Designing an antibody against S-adenosylmethionine decarboxylase proenzyme

The target, from a Dehalococcoidia bacterium: MHLAIDGYGADSAKLSDETLVFRFLDEYPNVIGMTKVAAPQVYSYTGKVPDDWGVSGFVIIAESHISVHTFPDKGYLNIDIFSCNDFDISTSLDDVKAAFGVKGEVKTWTMDRSFDHATPREAYAGMVRERVFLSTARGSGDA

The starting antibody Fv: VH: QVQLVQSGAELKKPGSSVKVSCKASGYLSLFAAFNWVKQAPGQGLEWIGRIKRLSGSTHYNQDFKDKATLTVDKSTNTAYMELSSLRSEDTAVYYCARQDYLAFYDWGQGTLVTVSS VL: DIQMTQSPSTLSASVGDRVTITCKASENDKQRLSWYQQKPGKAPKLLIYGASNLETGVPSRFSGSGSGTDFTLTISSLQPDDFATYYCGQVNSHTSTFGQGTKVEVK

The site is mostly helical, comprising L20 to I32 and T91 to A99, with loop residues G33 and D88. Target residues have no prefix, while H: and L: mark the antibody's heavy and light chains, each numbered sequentially. All structures and binding outcomes here are computed predictions, not measurements. Each mutant is compared with the parent, the best design so far.

Problem 1. H:Y27 hydrogen-bonds to R23 and E27, H:L30 packs against L20, R23, F24 and E27, and H:S55 grazes A98. What do H:Y27P, H:L30F and H:S55T do together?

Solution. The predicted effect is strongly negative, and no reliable pose emerges. Proline lacks tyrosine's hydrogen-bonding hydroxyl and phenylalanine may crowd the helix, but neither is tested alone.

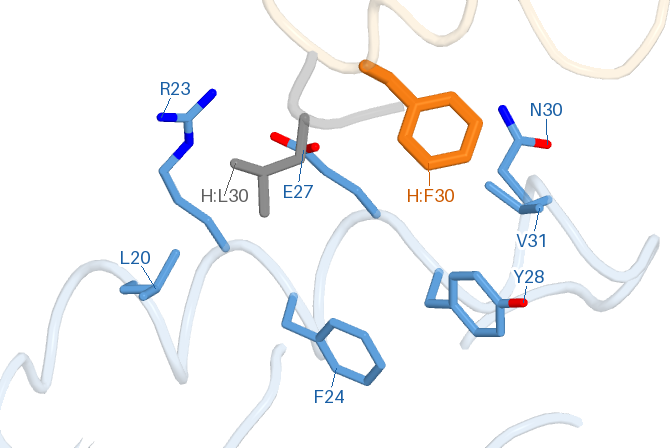
H:L30F near L20, R23, F24 and E27, laid onto the parent's pose, with the old side chain gray, the new orange and target residues blue. These views use one predicted model apiece and draw its polar contacts as dashes; the text goes by what most predictions agree on, which may be fewer bonds.

Problem 2. H:L54, in CDR-H2, rests on A98. How does H:L54M compare?

Solution. Predicted affinity is lower. Methionine only brushes A98, which suggests that branched leucine fits this small nonpolar surface better than a flexible, unbranched chain.

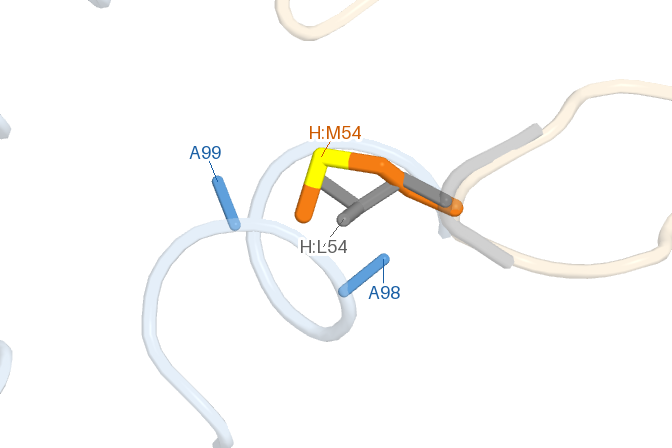
H:L54M beside A98 and A99.

Problem 3. What if H:L54G removes the side chain resting on A98?

Solution. This is predicted to be severely damaging, leaving no dependable pose. Glycine probably both forfeits the hydrophobic contact and loosens the loop.

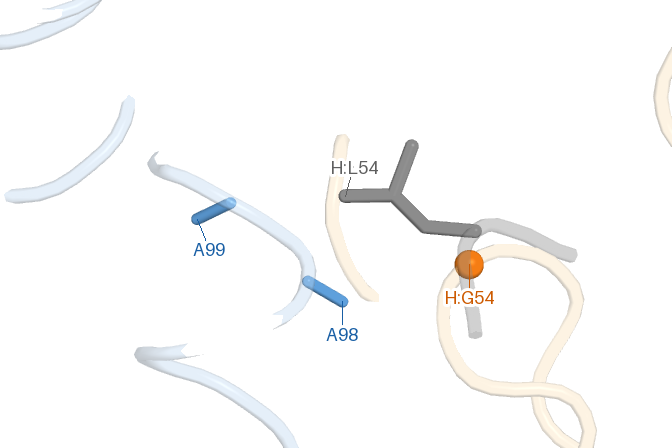
H:L54G beside A98 and A99.

Problem 4. H:L28 bonds to R23 through its backbone, H:L30 lies along the L20 to E27 stretch, and H:Y101 covers N30, V31 and G33. How do H:L28Q, H:L30I and H:Y101R fare?

Solution. The calculation disfavors them. Glutamine keeps the backbone bond, but isoleucine stops packing on L20 and E27, and arginine retains only N30. The reduced packing may outweigh a new hydrogen bond from H:S29 to E27 and a contact between L:S93 and T91.

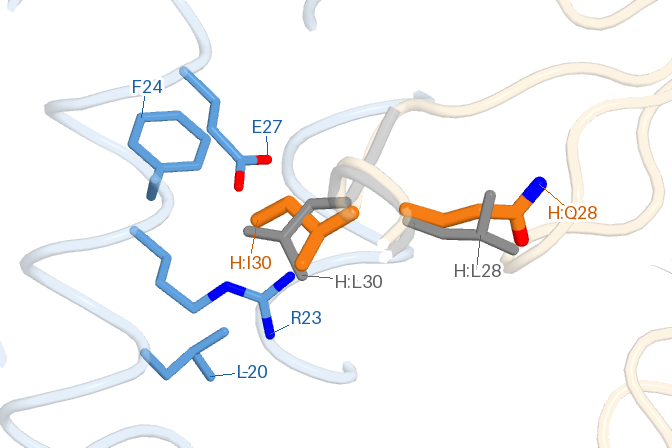
H:L30I and H:L28Q with L20, R23, F24 and E27.

Problem 5. H:S29 skims R23 and E27, H:L30 packs on the same helix, and H:L54 meets A98. What follows from H:S29T, H:L30Y and H:L54V?

Solution. Predicted affinity is much lower, and the mutant has no convincing placement. Tyrosine may be too bulky or valine too short; their effects cannot be separated.

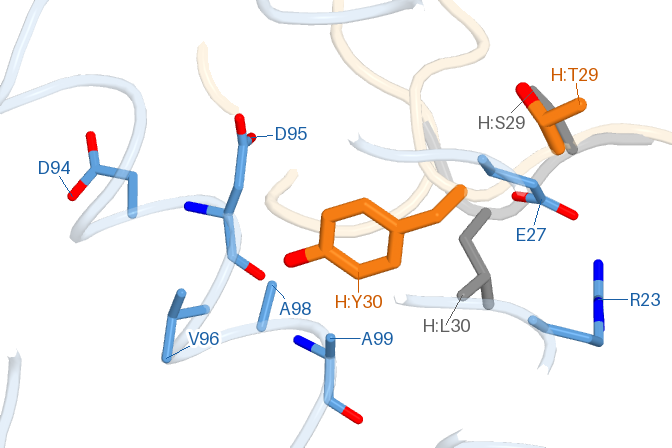
H:L30Y and H:S29T laid onto the parent's pose, with R23, E27, D95 and A98 among the residues drawn.

Problem 6. H:F31 reaches F24, E27, Y28, V31 and D95, next to H:L30 on L20 and F24, while H:S55 grazes A98. What is the effect of H:L30M, H:F31Y and H:S55R?

Solution. The set is strongly disfavored by the calculation, with no trustworthy pose. One possibility is that tyrosine pushes a polar hydroxyl into a largely hydrophobic groove, though the other mutations could contribute.

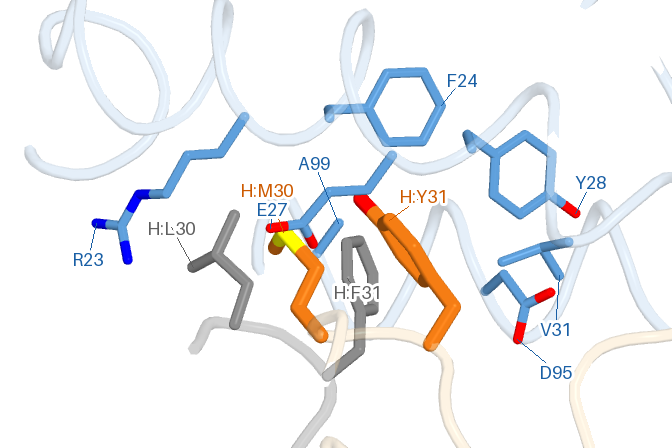
H:F31Y and H:L30M with R23, F24, E27, Y28, V31 and D95.

Problem 7. H:L54 sits on A98, H:Y101 spans N30, V31 and G33, and L:S93 lightly touches D88. What happens with H:L54R, H:Y101R and L:S93A?

Solution. The predicted effect is heavily negative, and the pose is unresolved. Both arginines bring charge to uncharged patches. Mutant 4 kept a pose with H:Y101R, so that mutation is unlikely to be the whole explanation.

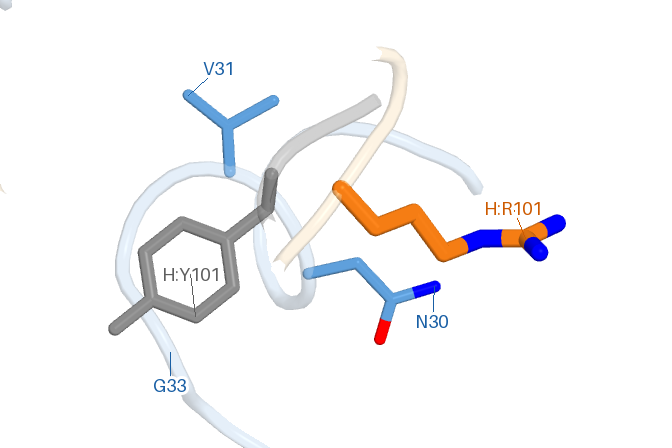
H:Y101R near N30, V31 and G33.

Problem 8. H:F31 lies between the helices, H:L54 against A98 and H:Y101 over V31. How do H:F31W, H:L54V and H:Y101I perform?

Solution. They are predicted to be very damaging, and no clear binding mode remains. All the replacements are hydrophobic, so shape is a likely issue: tryptophan may overfill the groove while the smaller residues leave gaps.

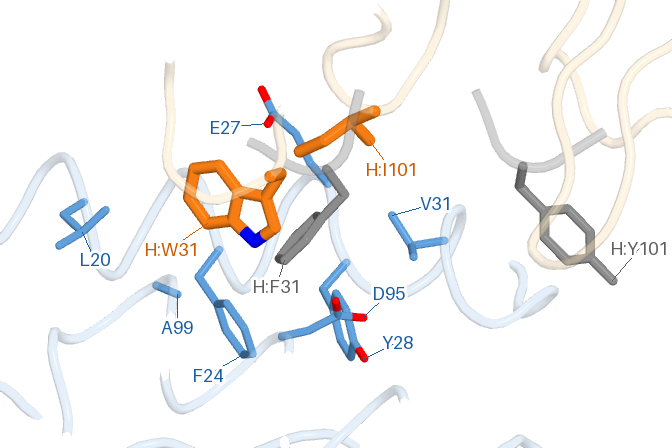
H:F31W and H:Y101I with F24, Y28, V31, D95 and neighboring residues.

Problem 9. H:L30 contacts L20, R23, F24 and E27, H:Y101 contacts N30, V31 and G33, and L:H94 just reaches D88. What comes of H:L30F, H:Y101L and L:H94Y?

Solution. Predicted affinity falls sharply, without a credible pose. Every mutant with a ring at H:30 has behaved this way, hinting at limited room, although each carries other mutations.

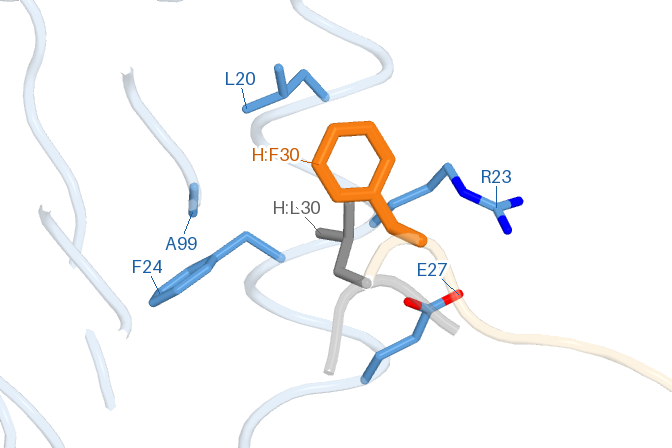
H:L30F with L20, R23, F24, E27 and A99.

Problem 10. H:S29 skims R23 and E27, H:D100 has no lasting target contact, and L:S93 grazes D88. What do H:S29N, H:D100E and L:S93P do?

Solution. The calculation favors this mutant, which becomes the parent. Asparagine packs on E27, glutamate just reaches N30 and V31, and proline packs on D88. H:F31 gains A99, although it and H:L30 stop packing on E27. Slightly larger side chains plausibly close gaps at the rim, but the credit is shared.

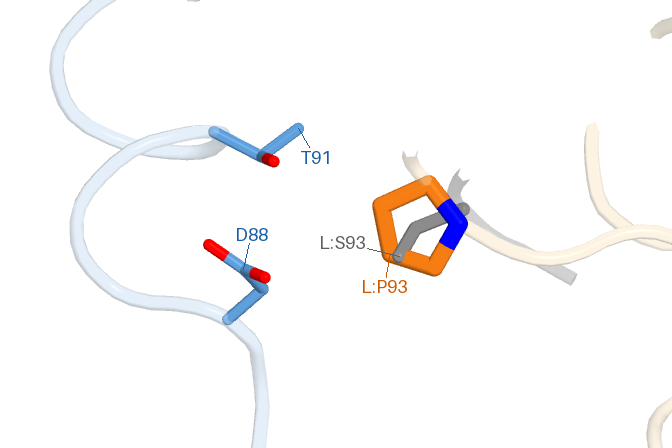
L:S93P beside D88 and T91.

Problem 11. H:L28 makes a backbone bond to R23, H:L30 packs on L20, R23 and F24, and H:R53 has no steady target contact. How do H:L28F, H:L30M and H:R53P compare?

Solution. The combination is predicted to be advantageous and is carried forward. H:N29 now hydrogen-bonds to the E27 backbone, and H:Y27 packs on E27 but leaves R23. Methionine keeps L20, R23 and the backbone bond to E27 while losing F24; phenylalanine only brushes R23, and H:Y101 loses N30. These trades do not clearly explain the gain. Proline, still without target contact, may stiffen CDR-H2. Evidently H:L30M, also in mutant 6, is acceptable in this setting.

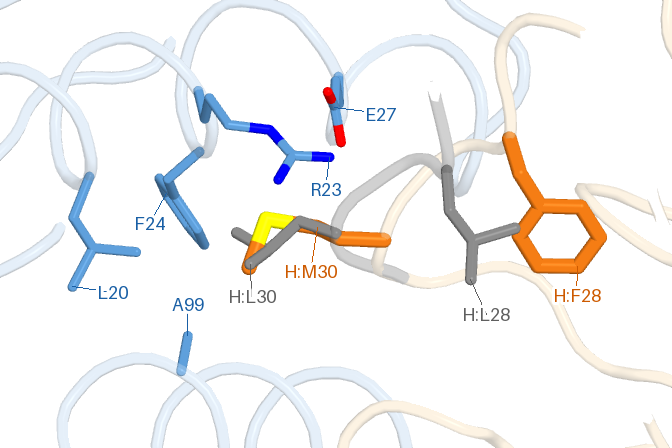
H:L30M and H:L28F with L20, R23, F24 and E27.

Problem 12. H:Y105, in CDR-H3, makes no persistent contact with the target. What does H:Y105D do?

Solution. Predicted affinity is higher, making this the new parent. Aspartate also stays clear of the target, while H:Y101 gains packing on V31 and H:Y27 loses its hydrogen bond to E27. The effect is presumably indirect, perhaps through the shape of CDR-H3.

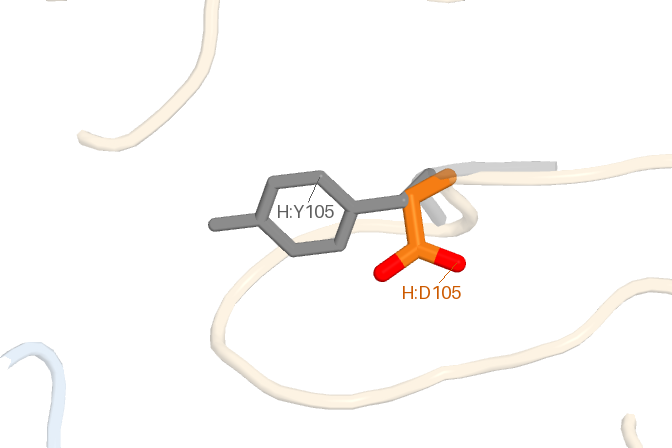
H:Y105D, with no target residue close enough to draw.

Problem 13. H:E100 now packs on N30, whereas H:P53 and L:D29 have no steady target contact. What results from H:P53L, H:E100D and L:D29I?

Solution. The predicted effect is strongly negative. Aspartate hydrogen-bonds to N30 and H:Y27 regains its bond to E27, but H:Y101 loses V31. That packing, or proline's rigidity, may matter more than exposed hydrogen bonds, which compete with water.

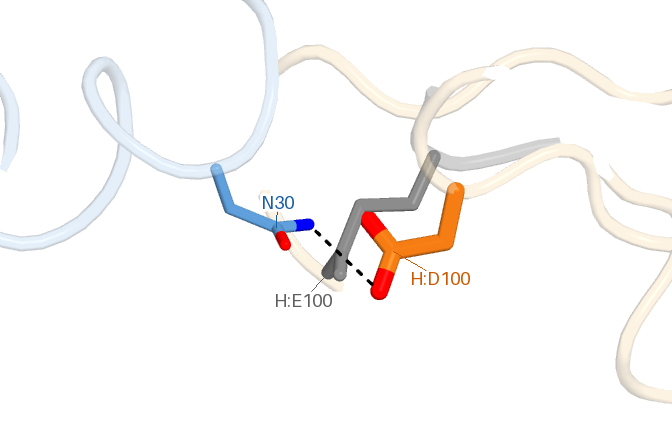
H:E100D beside N30.

Problem 14. H:N29 packs on E27 and hydrogen-bonds to its backbone. How does H:N29I fare?

Solution. The calculation strongly disfavors it. Isoleucine still packs on E27 but cannot make the side-chain hydrogen bond, and H:Y101 shifts from I32 and G33 toward N30. New bonds from H:Y27 to E27 and L:H94 to D88 do not compensate. Asparagine's amide probably helps hold the loop in register.

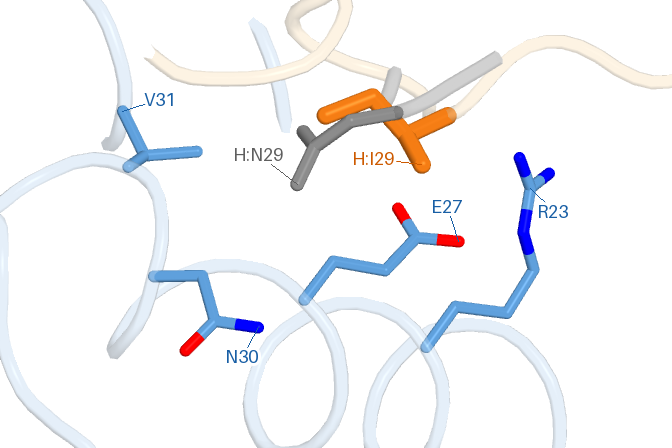
H:N29I with R23, E27, N30 and V31.

The best design is mutant 12, with a confidently modeled interface and much higher predicted affinity than the start. It carries H:L28F, H:S29N, H:L30M, H:R53P, H:D100E, H:Y105D and L:S93P.

Its sequence: VH: QVQLVQSGAELKKPGSSVKVSCKASGYFNMFAAFNWVKQAPGQGLEWIGRIKPLSGSTHYNQDFKDKATLTVDKSTNTAYMELSSLRSEDTAVYYCARQEYLAFDDWGQGTLVTVSS VL: DIQMTQSPSTLSASVGDRVTITCKASENDKQRLSWYQQKPGKAPKLLIYGASNLETGVPSRFSGSGSGTDFTLTISSLQPDDFATYYCGQVNPHTSTFGQGTKVEVK

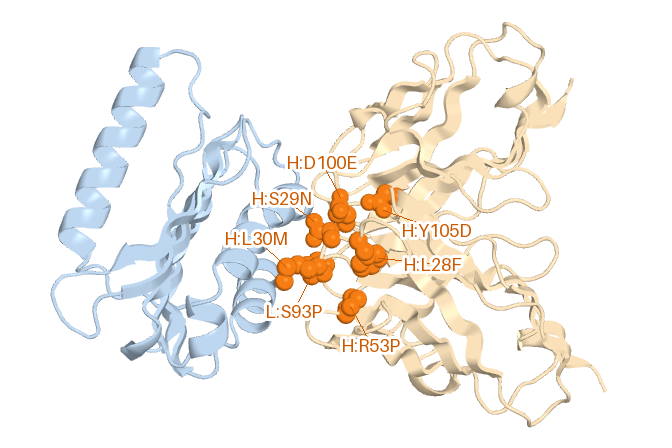
The final complex, target pale blue and antibody pale orange, with side chains that differ from the start as orange spheres.

The predictions favor a hydrophobic center with well-placed polar anchors. Phenylalanine at H:31 lies among F24, Y28, V31, D95 and A99, leucine at H:54 covers A98 and A99, and tyrosine at H:101 covers V31 to G33. Asparagine at H:29 bonds to the E27 backbone, beside leucine or methionine at H:30. H:K52 keeps a salt bridge to D95, though it is never varied. The favored rim has glutamate at H:100 against N30 and proline at L:93 against D88, with proline at H:53 and aspartate at H:105 behind the interface.

Single mutations give the clearest predicted guidance: prefer aspartate to tyrosine at H:105, and avoid glycine or methionine at H:54 and isoleucine at H:29. Rings at H:30, larger rings at H:31 and replacements for H:Y101 also look unfavorable, but that evidence comes only from combinations.